Q: A tyrosine on one of the target's helices lies near a set of beta strands, and a helical minibinder is modelled across both. The target is a DNA-directed RNA polymerase from a Thermoprotei archaeon, possibly just one domain of it.

Target sequence: MIHIAERLTPDRVRPGDRYYKDTVTFEVVEVNKTADIRGMSIYIIAYRIIDHRGNRTFTSPVAHLFVTSGEDVKKHIMKVIDDYIKLRDQLLSAIR

Starting binder: MRRRFRLSRRLRREFRRLLREAEESGDPEEILFVALWVIFIARQLGPPPPDGPEDFDEVAREAEKLLREAIREIRRRRRRR

Backbone model:
Amino acid sequence: MIHIAERLTPDRVRPGDRYYKDTVTFEVVEVNKTADIRGMSIYIIAYRIIDHRGNRTFTSPVAHLFVTSGEDVKKHIMKVIDDYIKLRDQLLSAIR
Amino acid sequence: MRRRFRLSRRLRREFRRLLREAEESGDPEEILFVALWVIFIARQLGPPPPDGPEDFDEVAREAEKLLREAIREIRRRRRRR
Repeated sequence: MIHIAERLTPDRVRPGDRYYKDTVTFEVVEVNKTADIRGMSIYIIAYRIIDHRGNRTFTSPVAHLFVTSGEDVKKHIMKVIDDYIKLRDQLLSAIR
Repeated sequence: MRRRFRLSRRLRREFRRLLREAEESGDPEEILFVALWVIFIARQLGPPPPDGPEDFDEVAREAEKLLREAIREIRRRRRRR
């Protein structure tokens, strides 16, 4: 049996795509591709974080994620979400 | 200091505006989340080089100050209940 590992390459990411974990949504706003440099393209993914906590919803300003053409975009997106959650939880625990 | 990595002047100005607007709202939870977001984005750009630009730290320090003030105010309001 042959397993084919499927990667999400950045050329397949579209505005409106959403990725979820915990109370957090990573929403793709726009995707732009730079000119090729030595056979590699850099994709600039404009995104926002939407965090639904309790009765409040935080929606971030637009931020940017840079991914090269050969990379697994989902891995990068989930790392952004994980890093946000980790920082959020560290700071909120200080409110005790 | 050998090399400077600079947060975009446009981005720094935007962060300071967001923090000012949040502070002016008078809502400590709004301040908390805006400050958190600024700190988060600043950390995504990576740590400055060992001899890197202080401009990066400047915005993060302001956000941390506002974050601490917001936490203090939230705690104060909880005690009044």

What kind of evidence is there?

A: All structures and effects on binding here are computed predictions, not laboratory measurements. Each candidate carries substitutions in the binder and is compared with the parent sequence, the best design up to that point.

Q: What do p.Leu36Gln and p.Arg43Phe, both in helix 2, do?

A: The candidate ranks far worse, with no reliable pose. In the parent, Leu36 rests against target Tyr84, Arg88 and Leu91, while Arg43 only grazes target Leu87. A polar amide may suit that largely greasy patch poorly, though either substitution could be responsible.

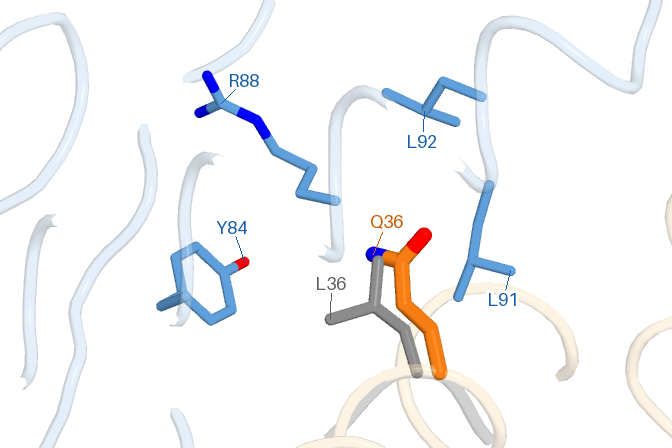
p.Leu36Gln, laid onto the earlier pose, by target Tyr84, Arg88, Leu91 and Leu92, with the old side chain gray, the new orange and target residues blue. In every panel, a dashed line is a polar contact in that particular model; the text follows the consensus of the predictions, so the two can differ.

Q: And p.Leu18Tyr in helix 1 with p.Glu29Ser in helix 2?

A: The calculation strongly disfavors them, and the binder's placement becomes uncertain. Leu18 lies against target Pro61, and Glu29 forms a salt bridge with target Arg56. Tyrosine may crowd the proline, and serine gives up the charge pairing.

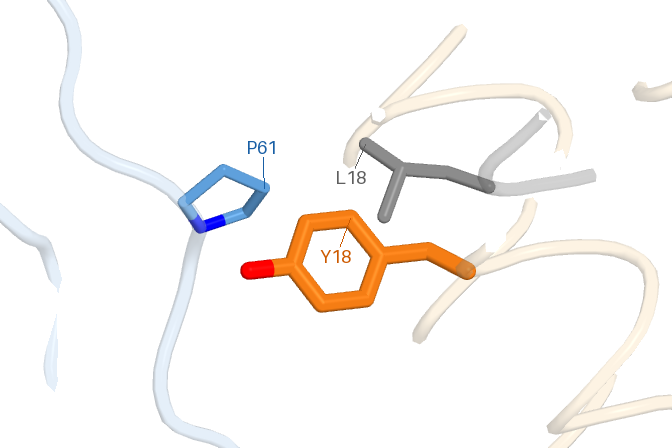
p.Leu18Tyr beside target Pro61.

Q: What about p.Glu14Gln in helix 1?

A: It ranks about the same. Neither side chain holds a lasting contact with the target, so this charge appears dispensable.

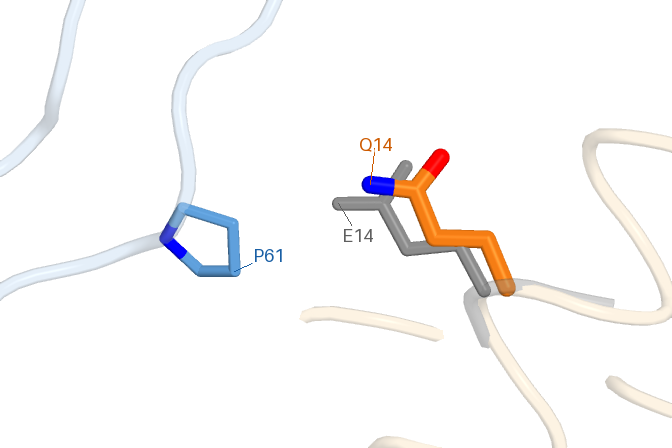
p.Glu14Gln with target Pro61.

Q: How does p.Leu36Asn fare?

A: It ranks far worse, without a dependable pose. This lone substitution puts a short polar group where leucine meets target Tyr84, Arg88 and Leu91, suggesting that the patch needs a hydrophobic partner.

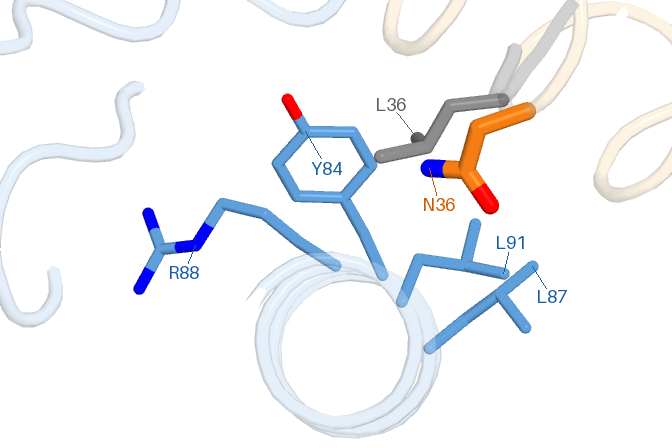
p.Leu36Asn by target Tyr84, Leu87, Arg88 and Leu91.

Q: And p.Leu36Val?

A: Valine is disfavored, though less severely, and the pose is again uncertain. It is hydrophobic but shorter, and its branching suits helices less well. Leucine's reach and shape probably matter along with its greasiness.

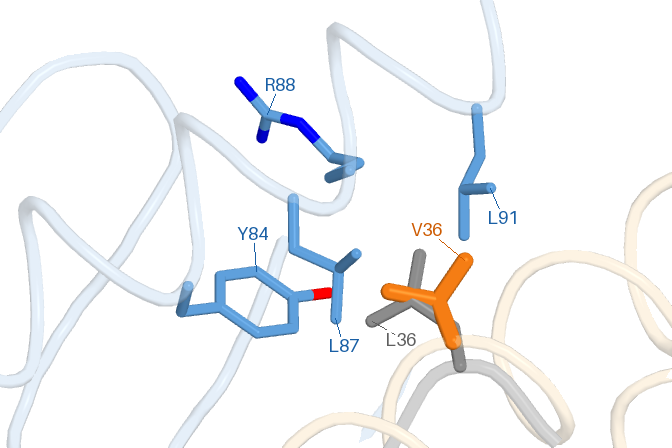
p.Leu36Val by target Tyr84, Leu87, Arg88 and Leu91.

Q: What follows from p.Phe40Leu in helix 2 and p.Ile71Ser in helix 3?

A: The pair ranks far worse and yields no trustworthy pose. In the parent, Phe40 covers target Val80, Asp83, Tyr84 and Leu87, and Ile71 meets target Ala94 and Ile95. Both substitutions remove nonpolar surface, so either may contribute.

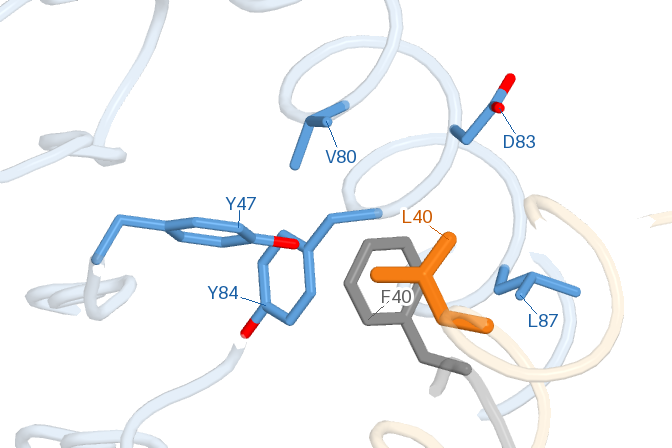
p.Phe40Leu by target Tyr47, Val80, Asp83, Tyr84 and Leu87.

Q: What does p.Phe15Asn in helix 1 do?

A: The calculation favors it, and it enters the parent sequence. Neither residue touches the target steadily in this comparison. Binder Trp37 gains target Ile49 and Ala63 but loses its hydrogen bond to target Ser60, and binder Leu32 leaves target Leu92. The binder may settle differently, but the contacts offer no clear explanation.

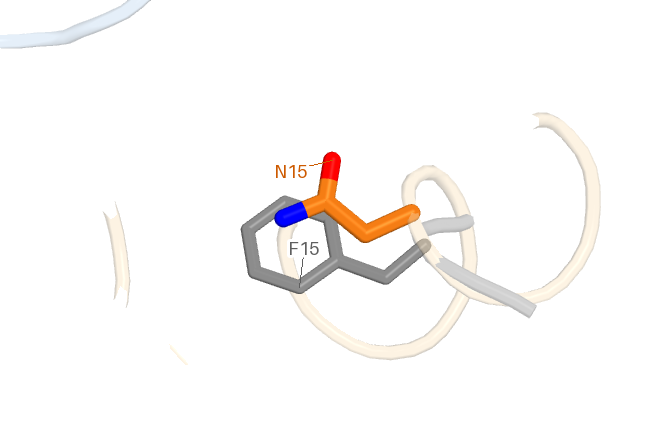
p.Phe15Asn, with no target residue near enough to draw.

Q: How about p.Trp37Phe in helix 2 with p.Arg78Gly in helix 3?

A: This candidate ranks better, and both are carried forward. Phe37 keeps tryptophan's contacts with target Ile49, Phe58, Ser60 and Pro61, trading Ala63 for Thr59 and Tyr84. Arg78 only brushes target Ile95 and Arg96, and glycine makes no steady contact. Binder Glu30 now pairs with target Arg56, and binder Ile41 reaches target Pro61 and Ala63, while binder Ile39 loses target Leu87. The smaller ring may fit better between strands and helix, though its share of the gain is unknown.

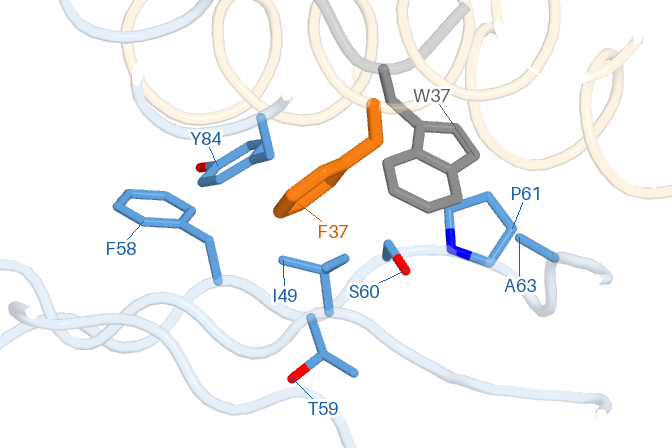
p.Trp37Phe among target Ile49, Phe58, Thr59, Ser60, Pro61, Ala63 and Tyr84.

Q: And p.Leu11Glu in helix 1 with p.Phe40Leu?

A: They are heavily disfavored. Of phenylalanine's target partners, Leu40 retains only Tyr84. Leu11 skims target Val62 and His64, Glu11 just His64, and binder Leu7 loses target His64 and Phe66. Thinner packing at position 40 is a plausible cause, but the new charge could also count.

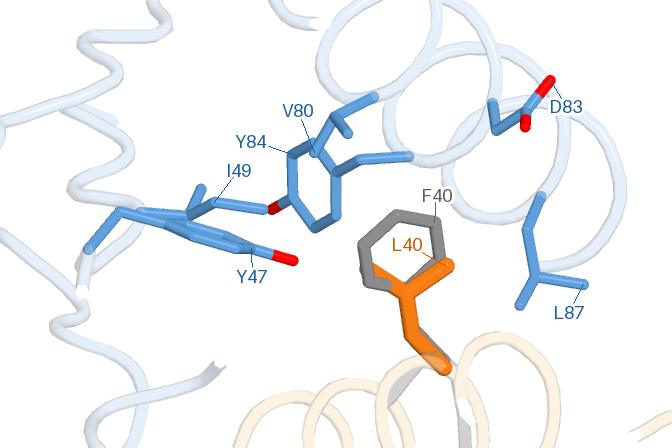
p.Phe40Leu by target Tyr47, Ile49, Val80, Asp83, Tyr84 and Leu87.

Q: What happens with p.Asp27Glu, in the loop before helix 2, and p.Glu30Lys, within that helix?

A: The result ranks worse. Glu27 preserves the salt bridge to target Arg56, but Lys30 forfeits its own and hardly meets target Arg56 or Phe58. Binder Leu7 also loses target His64 and Phe66. Placing a positive charge beside arginine is the likelier cost.

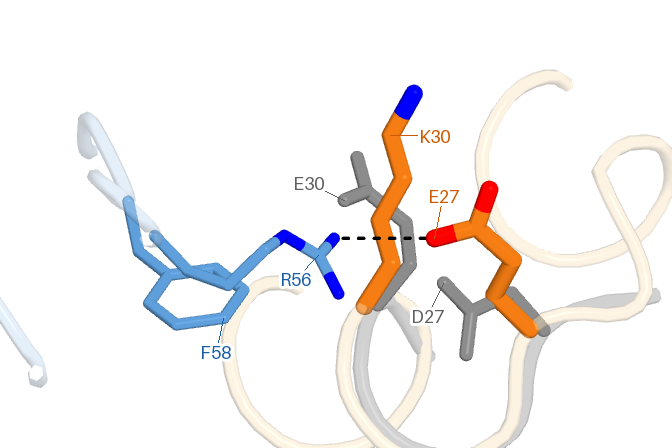
p.Glu30Lys and p.Asp27Glu near target Arg56 and Phe58.

Q: And p.Glu30Trp with p.Phe40Trp?

A: The calculation ranks them far worse and finds no convincing pose. Tryptophan cannot replace Glu30's salt bridge to target Arg56, and it may be too bulky for Phe40's place beside target Tyr84. The effects cannot be separated.

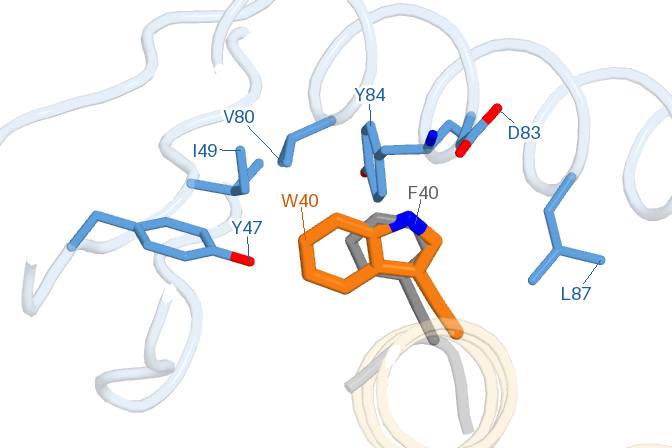
p.Phe40Trp by target Tyr47, Ile49, Val80, Asp83, Tyr84 and Leu87.

Q: What of p.Leu18Ala with p.Leu32Phe, in helix 2?

A: The pair is favored and joins the parent sequence. Where Leu32 meets only target Ile95, Phe32 spans Leu91, Leu92 and Ile95. Ala18 retains just a light touch on target Pro61, and binder Leu7 loses target His64 and Phe66. Fuller coverage of the hydrophobic helix end may outweigh those losses, although neither substitution appears alone.

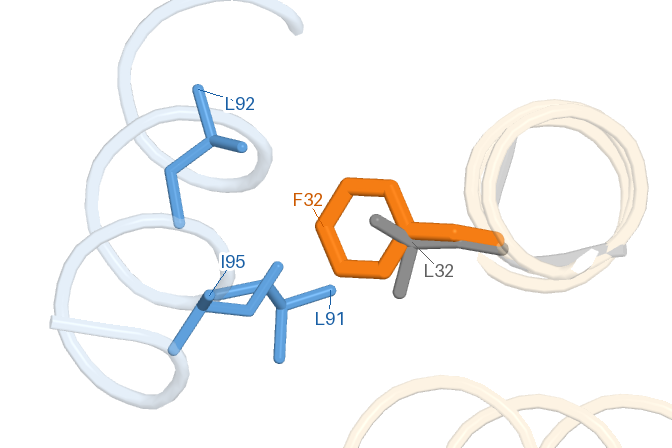
p.Leu32Phe against target Leu91, Leu92 and Ile95.

Q: How does p.Phe33Tyr in helix 2 compare?

A: The ranking is essentially unchanged, so Phe33 stays. Both rings lie against target Arg53, Phe58 and Arg88. Tyrosine adds a hydrogen bond to Arg53, and binder Leu36 picks up target Leu91, without evident benefit.

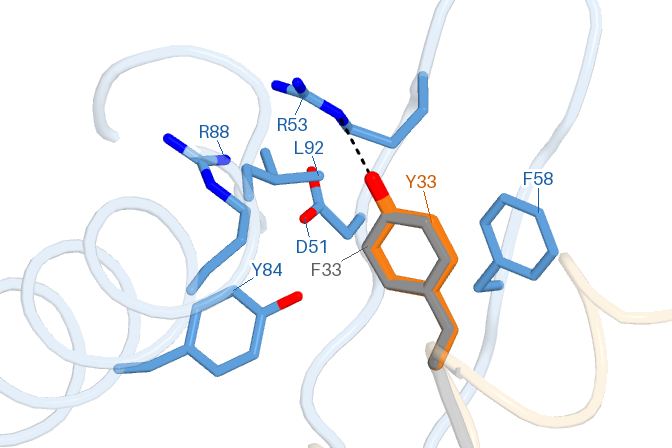
p.Phe33Tyr among target Asp51, Arg53, Phe58, Tyr84, Arg88 and Leu92.

Q: And p.Arg4Tyr in helix 1?

A: It is neither favored nor disfavored. Arg4 scarcely reaches target Phe66, and tyrosine has no lasting contact. Binder Arg3 gains Phe66 and binder Leu7 regains target His64, suggesting that this edge carries little weight.

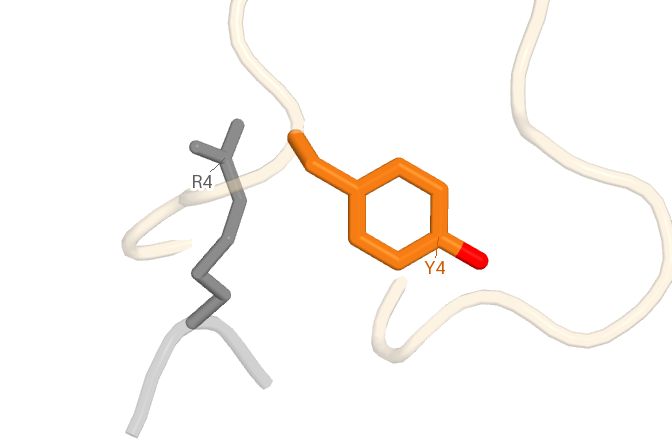
p.Arg4Tyr, with the old binder laid onto the new pose and no target residue near enough to draw.

Q: What comes of p.Gln44Lys in helix 2 with p.Pro49Phe in the following loop?

A: They rank level with the parent and are not kept. Gln44 lightly touches target Tyr47, Val80 and Asp83, whereas Lys44 forms a salt bridge with Asp83. Phe49 reaches target Phe66, which proline does not. The contacts leave the lack of gain unexplained.

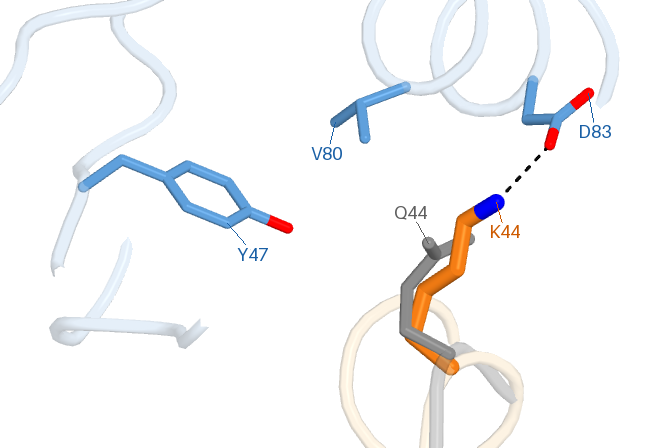
p.Gln44Lys near target Tyr47, Val80 and Asp83.

Q: How does p.Phe32Tyr do?

A: It ranks worse. The ring still covers target Leu91, Leu92 and Ile95, and new hydrogen bonds run from Tyr32 to the backbone of Leu92 and from binder Arg75 to that of Ile95. These may not repay the cost of stripping water from a hydroxyl in nonpolar surroundings.

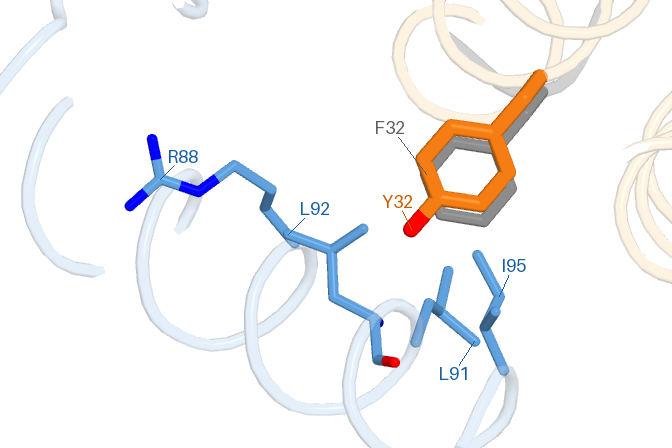
p.Phe32Tyr by target Arg88, Leu91, Leu92 and Ile95.

Q: And p.Arg16Leu in helix 1 with p.Gln44Lys?

A: The calculation rates them about even with the parent, so neither is adopted. Position 16 has no steady target contact either way. Lys44 again pairs with target Asp83 but sits near target Lys79, whose like charge may offset the attraction.

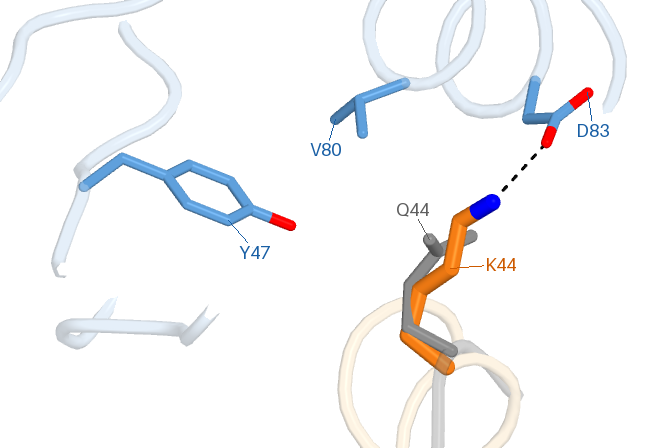
p.Gln44Lys beside target Tyr47, Val80 and Asp83.

Q: Which design is best overall?

A: The one carrying p.Phe15Asn, p.Leu18Ala, p.Leu32Phe, p.Trp37Phe and p.Arg78Gly. It ranks far better than the start, with a confidently predicted interface.

Final binder: MRRRFRLSRRLRRENRRALREAEESGDPEEIFFVALFVIFIARQLGPPPPDGPEDFDEVAREAEKLLREAIREIRRRGRRR

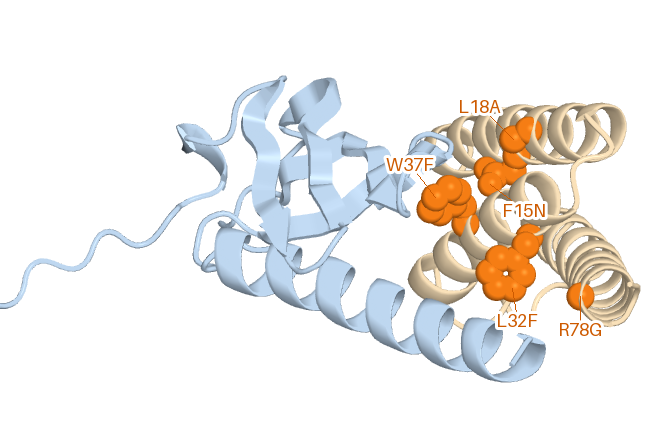
The final complex, with the target pale blue, the binder pale orange and side chains that differ from the start as orange spheres.

Q: What does this target want from a binder?

A: The predictions favor a hydrophobic face on helix 2. Binder Leu36 sits on target Tyr84, Leu87 and Arg88, flanked by phenylalanines: Phe32 on target Leu91, Leu92 and Ile95, Phe33 on Arg53, Phe58 and Arg88, Phe37 between Pro61, the strands and Tyr84, and Phe40 along Val80, Asp83, Tyr84 and Leu87. Acidic binder residues at 27, 29 and 30 surround target Arg56, while binder Leu67, Ile71 and Ile74 add aliphatic cover over target Leu91 and Ile95.

The calculation disfavors polar or shorter side chains at binder position 36 and tyrosine at 32. On evidence from paired substitutions only, it also argues against resizing Phe40 or removing the acids at 29 and 30. Extra hydrogen bonds or salt bridges from positions 33 and 44 bring no predicted advantage.